# Side-chain changes in a nanobody designed against trans-aconitate 2-methyltransferase

The target is trans-aconitate 2-methyltransferase from Alphaproteobacteria, possibly a single domain of it.

Target sequence: MKKGGTFAFQVPHNMDAPSHALMRATANEGPWAAKLKNVREIAVLDPAGYYEILAPHAQSVDIWETEYLHVLRGDDAVYHWVSGTGLRPFVQALDAAEREHFIVAYKAKLNTAYPMRTDGATLFPFKRMFVVVRV

Starting nanobody, numbered sequentially: DVQLQASGGGSVQAGGSLRLSCVASQNIDSFLEIGWYRQVPGSQRERVALIIGPFIYIAGSVEGRFTISRDNAKNSIYLQMNNLKPEDSAVYYCRAQDYFGYWGQGTQVTVSS

Co-folded model of the target and the binder:
């Protein structure tokens, strides 16, 4: 990479959030556990991990995280948020009947972890990591 | 779904060379990082060599002996392992990552003294 260049990326850093921890818990606690043991996992490194890889090549490495508080509306709001991304590996591995039962079980866990408020909002913290490397 | 197919392992005498290959089922430019890990029984997998963005990481224990390279047209990466030592004996795994992590099946490298 040229001297004076910049490399930057951002990724969700949310594998330990209840939304994602409960996907794994649901996967381990049901009749589908054997089918789901090889489902691909979120593998984003901690900030220190990226520093270790990038620092030998860099004049500077800037890493920070931003935690957004999403204010979601509607029933099962967190489920709908994750259904297009993090949840896909799990549901794609299941047949239609298993998928239906998985989703019911997962939604129940989500409703405990992210209860809808009396004002109709579900509060959903969501963390992203930002990395900027200058050469 | 991403598939990673690793090959090229085998047995060699110390001082010898091997070349590992990993073929991805999709364009390797789509990954944030792609590379090689290795594992000795009873230990955790350790990073050996990695392409991340425009950078190459090489573990200190193999620096100067191992080289990672890529061929985008073949969706492949390679690990050239020169001057092999008995302590390099391990199962070598190809790994790729975007937001999710993907592992290939391991390929055994055995270096005899």
């Amino acid at each position: 990479m040229k001297k004076g260049g910049t490399f930057a990326f951002q990724v969700p850093h949310n594998m330990d959030a209840p939304s994602h921890a409960l996907m794994r818990a649901t996967a381990n606690e049901g009749p589908w556990a054997a089918k789901l043991k090889n489902v691909r996992e979120i593998a984003v490194l901690d900030p220190a991990g990226y520093y270790e890889i990038l620092a030998p090549h860099a004049q500077s490495v800037d890493i920070w995280e931003t935690e957004y508080l999403h204010v979601l509306r509607g029933d099962d709001a967190v489920y709908h948020w994750v259904s297009g991304t993090g949840l896909r590996p799990f549901v794609q591995a299941l047949d239609a009947a298993e998928r239906e039962h998985f989703i019911v079980a997962y939604k129940a866990k989500l409703n405990t972890a992210y209860p809808m408020r009396t004002d109709g909002a579900t509060l959903f913290p969501f963390k992203r990591m930002f990395v900027v490397v200058r050469v | 779904d991403v598939q990673l197919q690793a090959s090229g392992g085998g047995s060699v005498q110390a001082g010898g060379s091997l070349r590992l290959s990993c073929v991805a089922s999709q364009n390797i430019d789509s990954f944030l990082e792609i590379g090689w890990y290795r594992q000795v029984p009873g230990s955790q997998r350790e990073r050996v060599a990695l392409i991340i963005g425009p950078f190459i990481y090489i573990a200190g224990s193999v620096e100067g002996r191992f080289t990672i390279s890529r061929d985008n047209a073949k969706n492949s990466i390679y690990l050239q392992m020169n001057n092999l030592k008995p302590e390099d004996s391990a199962v070598y795994y190809c790994r790729a990552q975007d937001y999710f992590g993907y592992w290939g099946q391991g390929t055994q490298v055995t270096v005899s003294s």

Nothing here is measured: every structure and every effect on binding is a model's prediction.

(1) The first design makes the change Phe55Trp in CDR2, where the phenylalanine lies against the target's Met1, Phe7, Leu54, His57, Val133 and Val135. The variant is predicted to bind more loosely than the running best, here the starting nanobody, and is set aside. It has no reliable pose, but the larger indole may not fit this mostly hydrophobic pocket.

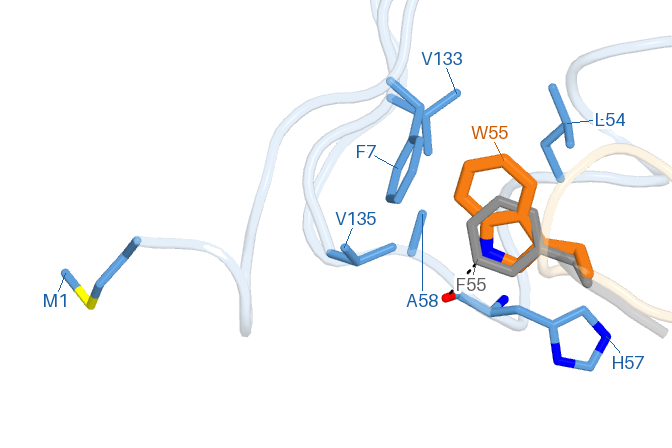
Phe55Trp beside the target's Phe7, Leu54, His57 and Val135, with the old side chain gray, the new one orange and target residues blue. These views use one predicted model apiece and draw its polar contacts as dashes; the text counts only contacts that most of the models share.

(2) Tyr57Arg replaces a CDR2 tyrosine resting on the target's Ile53. The change seems to help predicted binding and is carried forward. Arginine hydrogen-bonds to the backbone of the target's Glu52 and Ile53, while the binder's Leu32 gains contact with Phe7 and its Gln97 loses a bond to Tyr50. A hydrogen-bond donor able to reach these helical carbonyls plausibly suits the site.

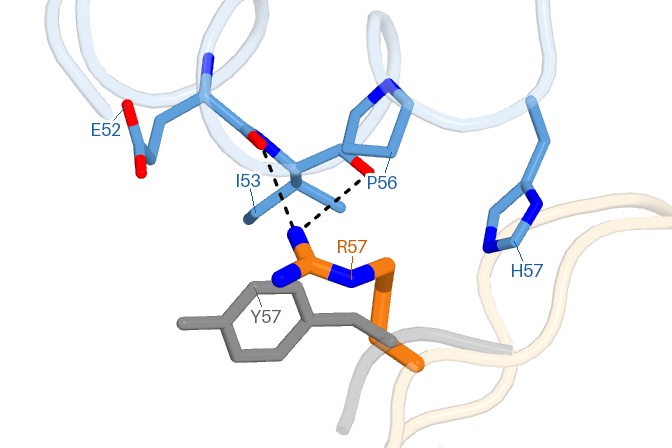
Tyr57Arg with the target's Glu52, Ile53, Pro56 and His57.

(3) Tyr99Asp alters a CDR3 residue that packs against the target's Pro12, Ile42 and Val44, hydrogen-bonds to Asn14 and pairs with the backbone of Ala43. The predicted effect is much weaker binding, and the change is dropped. The pose shifts, with aspartate touching Pro12 and forming a salt bridge to the target's Arg128. In this setting, the charge pair apparently cannot repay the loss of the tyrosine's contacts and of some CDR1 and CDR2 packing.

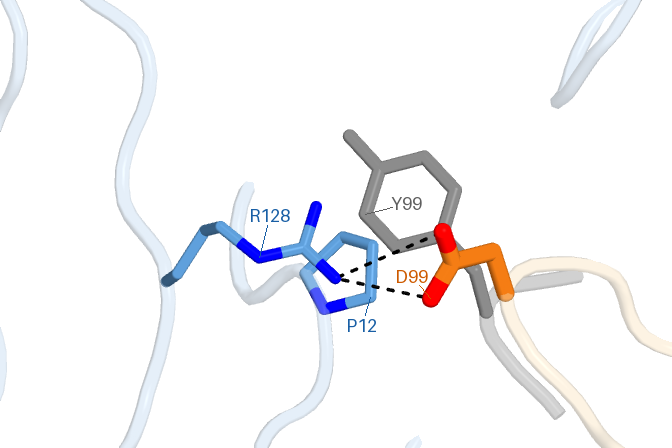
Tyr99Asp with the target's Pro12 and Arg128, the old binder superposed on the new pose.

(4) Glu33Gln neutralizes a CDR1 residue that only grazes the target's Leu45 and Tyr50. Predicted binding improves, and this design becomes the running best. Glutamine remains peripheral, now also brushing Ile53. Elsewhere, the binder's Arg95 forms a salt bridge with Glu41, its Tyr99 reaches Val11 and its Tyr102 hydrogen-bonds to Arg40. A neutral amide may be easier to accommodate than a charge beside this hydrophobic surface.

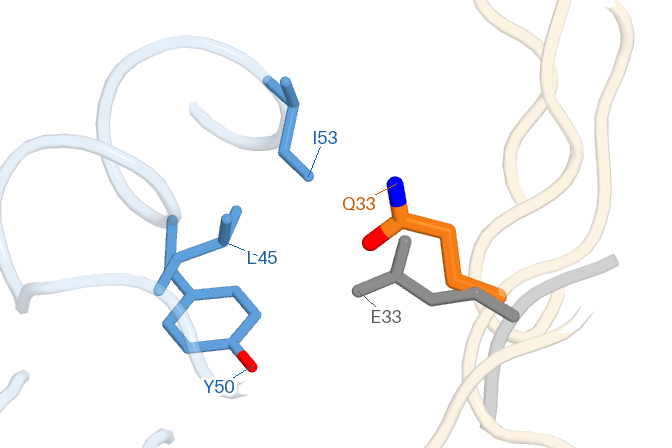
Glu33Gln with the target's Leu45, Tyr50 and Ile53.

(5) Ile52Leu reshapes a CDR2 side chain in contact with the target's Tyr50, Ile53 and Leu54. Its modelled association is on par with the running best, which stays. Leucine trades Leu54 for Phe7, while the binder's Arg57 gains packing on Ile53 and its Tyr102 loses the bond to Arg40. This patch appears to accept either aliphatic shape.

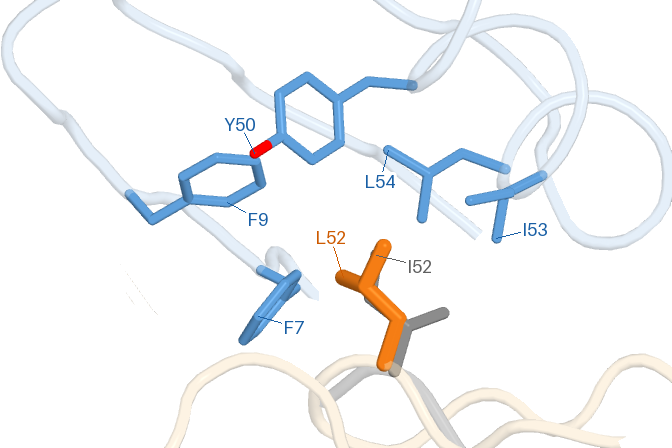
Ile52Leu with the target's Phe7, Phe9, Tyr50, Ile53 and Leu54.

(6) Ile34Leu changes a CDR1 residue with no persistent target contact. Neither the variant nor the running best is predicted to be the better binder, so isoleucine stays. Leucine also remains clear of the target, which probably explains the tie. The binder's Tyr102 again loses its hydrogen bond without evident cost.

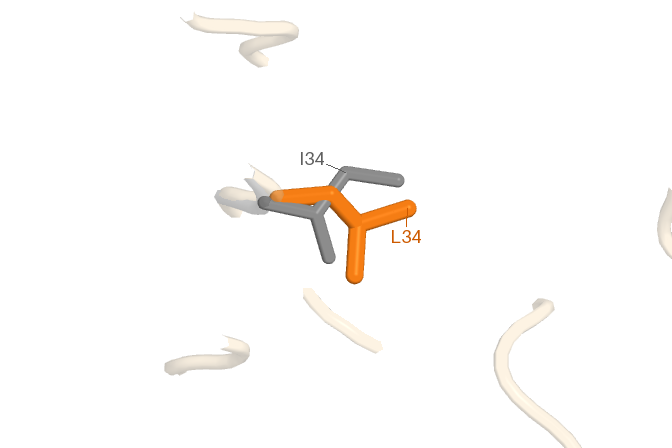
Ile34Leu, with no target residue near enough to draw.

(7) This design combines Leu32Glu, Arg57Phe and Asp98Gln. Leu32 packs on the target's Phe7, Phe9 and Tyr50, Arg57 bonds to the Glu52 backbone and leans on His57, and Asp98 skims Ala43 and Val44. The variant is expected to bind far more loosely and is discarded. In a different pose, Glu32 retains only Phe9, Phe57 rests on Ile53, and Gln98 grazes Gln10 and Arg128. Both a charge among aromatic rings and the loss of a donor could be costly, but their effects cannot be separated.

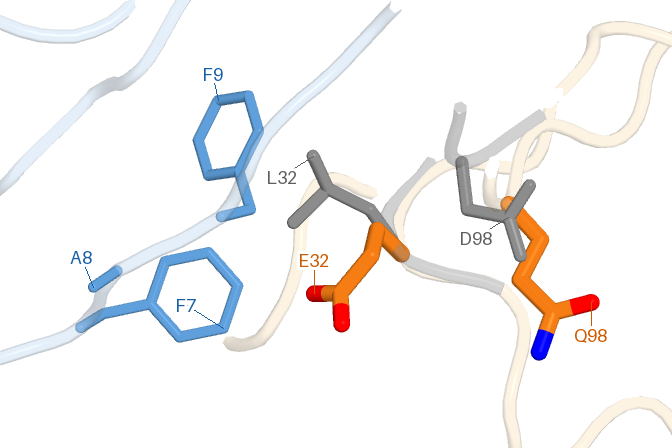
Leu32Glu and Asp98Gln with the target's Phe7, Ala8 and Phe9, the old binder superposed on the new pose.

(8) Phe55Leu, Ile56Gln and Arg57Asn alter adjacent CDR2 residues, which respectively fill the hydrophobic pocket, bond through the backbone to the target's His57, and bond to its Glu52 backbone. Together they seem to do little to predicted binding and are not kept. Leu55 touches only His57 and Val135, Gln56 preserves the backbone bond, and Asn57 bonds to the Ile53 backbone. Retaining a hydrophobe and a donor may suffice, although gains could be masking losses.

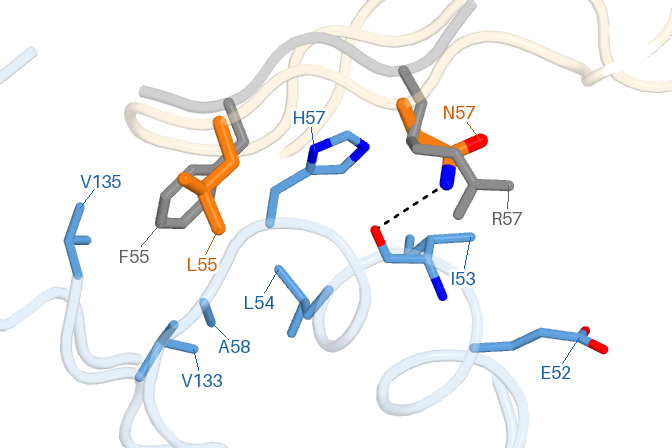
Phe55Leu and Arg57Asn with target residues including Glu52, Ile53, His57 and Val135.

(9) Asp29Ser removes a charge from a CDR1 position that makes no lasting contact with the target. Computed binding is neither stronger nor weaker, and the running best stands. Serine makes no lasting contact either, so the position is presumably outside the interface.

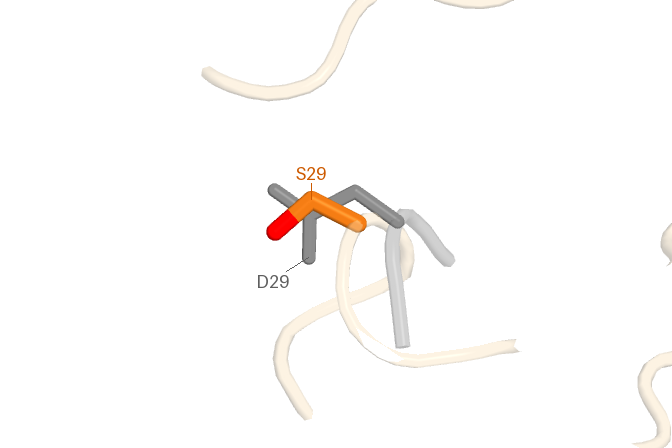
Asp29Ser, with no target residue within drawing distance.

(10) Tyr99Ala removes the ring lying among the target's Val11, Pro12, Asn14, Ile42 and Val44. Predicted binding deteriorates sharply, so tyrosine is retained. Alanine makes only backbone hydrogen bonds, to the target's Ala43 and Val44, and the shifted pose costs the binder's Leu32 and Ile52 some packing. The ring probably anchors the running best's orientation.

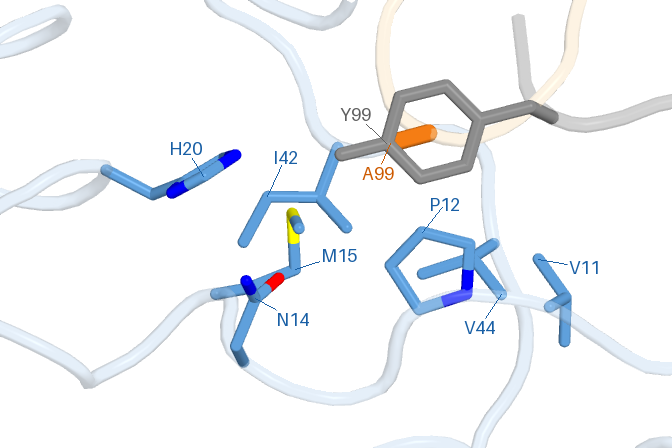
Tyr99Ala with target residues including Val11, Pro12, Asn14, Ile42 and Val44.

(11) Leu50Tyr and Gly53Thr in CDR2 accompany Tyr99Asp. Leu50 and Gly53 barely reach the target's Ile53 and Phe7, respectively, whereas Tyr99 makes the extensive contacts just described. Modelled association is about level with the running best, which remains. The binder shifts, and Asp99 now packs on the target's Met15 and His20, hydrogen-bonding to the latter. The new CDR2 residues make little or no contact. The cost of aspartate seems to depend on the accompanying changes, although the contacts do not explain how.

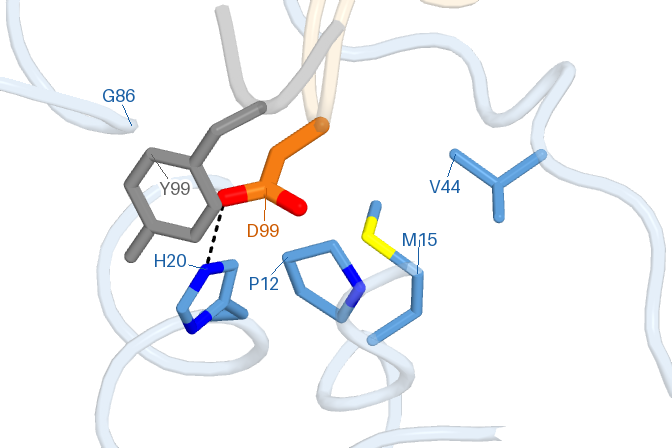
Tyr99Asp with target residues including Pro12, Met15 and His20, the old binder superposed on the new pose.

(12) This design joins Gly53Tyr, Asp98Asn and Phe100Leu. Gly53 and Asp98 touch the target only lightly, while Phe100 in CDR3 packs on its Arg40, Ile42 and Pro89. The running best is predicted to be by far the better binder and is kept. The variant has no dependable pose. Crowding by Tyr53 or reduced packing by Leu100 is conceivable, but no single change can be blamed.

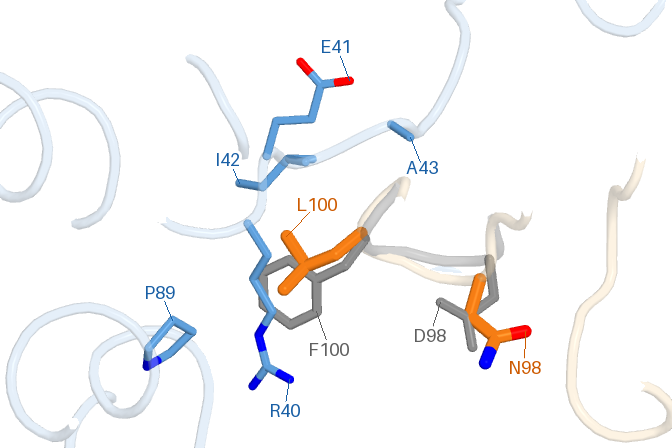
Phe100Leu and Asp98Asn with the target's Arg40 to Ala43 and Pro89, the variant superposed on the earlier pose.

(13) Tyr102Gln replaces a CDR3 tyrosine that both packs on and hydrogen-bonds to the target's Arg40. The variant is predicted to bind more loosely and is not adopted. Glutamine keeps the packing contact but not the bond. Since designs 5 and 6 lose that bond harmlessly, the aromatic ring, a good partner for arginine, may matter more.

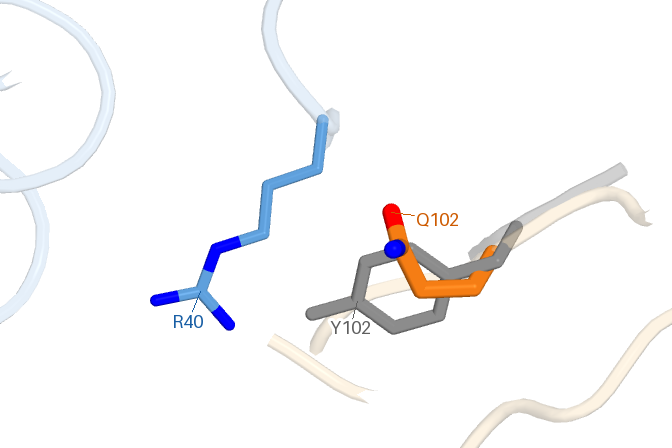
Tyr102Gln with the target's Arg40.

(14) Tyr99Arg puts a long, positive side chain where tyrosine meets the target's Pro12, Asn14 and their neighbours. The change seems to hurt predicted binding severely and is rejected. No trustworthy pose emerges, so the cause is uncertain. Arginine may substitute poorly for the ring and be repelled by the target's Arg128.

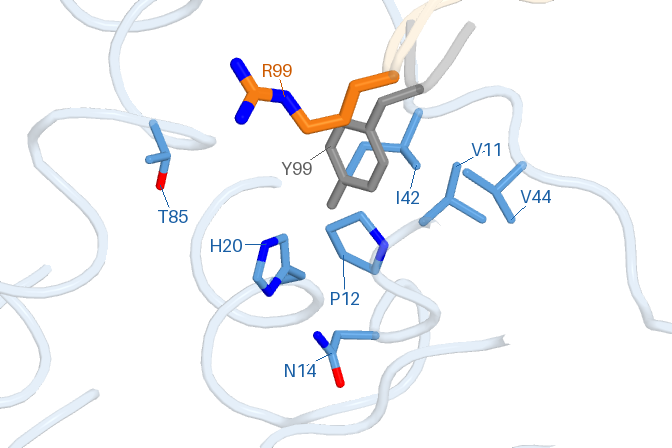
Tyr99Arg with target residues including Pro12, Asn14, Ile42 and Val44.

(15) This design combines Ile52Leu, Tyr99Asp and Phe100Asn. It replaces the isoleucine on the target's Tyr50, Ile53 and Leu54, the tyrosine beside Pro12, and the phenylalanine on Arg40, Ile42 and Pro89. The predicted effect is stronger binding, and all three changes are kept. In a shifted pose, Leu52 packs on the target's Phe9, Tyr50 and Leu54, Asp99 forms a salt bridge with Arg128, and Asn100 touches Thr85 and bonds to the Gly86 backbone. The binder's Asp1 also pairs with Arg88, and its Gln33 bonds to Tyr50. Alone, Ile52Leu is neutral and Tyr99Asp strongly unfavorable in the predictions, so the changes probably cooperate. Asn100 may help CDR3 settle into a polar arrangement, but it is never tested alone.

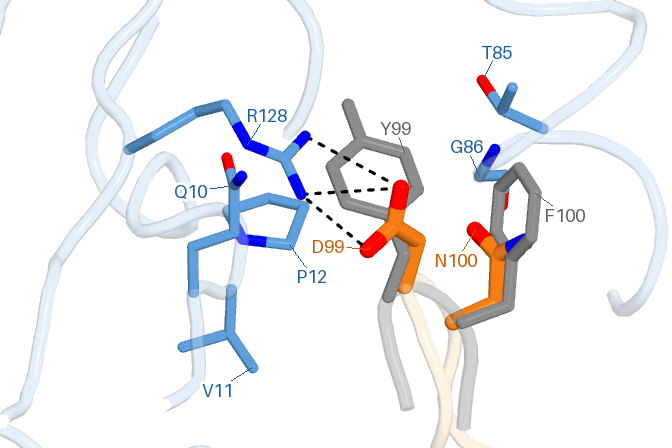
Tyr99Asp and Phe100Asn with target residues including Pro12, Thr85, Gly86 and Arg128, the old binder superposed on the new pose.

Design 15 is the best overall, carrying Glu33Gln, Ile52Leu, Tyr57Arg, Tyr99Asp and Phe100Asn. Its interface is modelled with confidence, and it is predicted to bind far better than the starting nanobody.

Final sequence: DVQLQASGGGSVQAGGSLRLSCVASQNIDSFLQIGWYRQVPGSQRERVALILGPFIRIAGSVEGRFTISRDNAKNSIYLQMNNLKPEDSAVYYCRAQDDNGYWGQGTQVTVSS

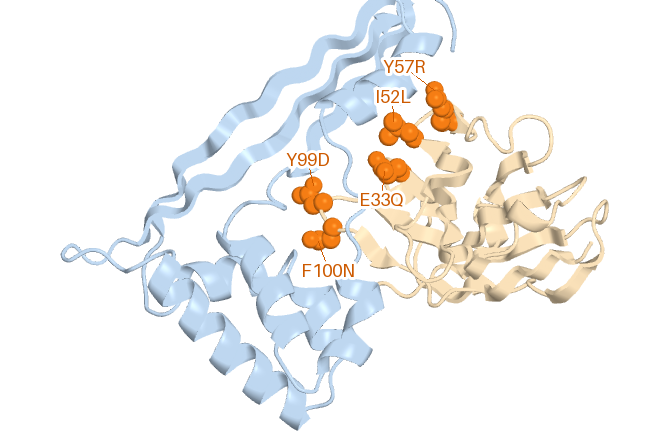
The final complex, with the target pale blue, the binder pale orange and the changed side chains as orange spheres.

Against this target, the predictions favor a hydrophobic core of binder residues: Leu32 on the target's Phe9, leucine or isoleucine at 52 on Tyr50 and Leu54, and Phe55 in the pocket lined by Phe7, Leu54, Val133 and Val135. Around that core they favor neutral glutamine at 33, a donor such as arginine at 57 for the helix backbone, and tyrosine at 102. In the final model, the binder's framework residues Arg45 and Trp103 also engage the target's Asn38 and Glu41.

Binder positions 99 and 100 appear best chosen together, either as aromatics that pack on the target or, in the preferred design with Leu52, as aspartate and asparagine facing the target's Arg128 and Gly86. The predictions disfavor tryptophan at 55, glutamine at 102, and alanine, arginine or an unaccompanied aspartate at 99. The changes tried at 29 and 34, away from the target, offer no predicted gain.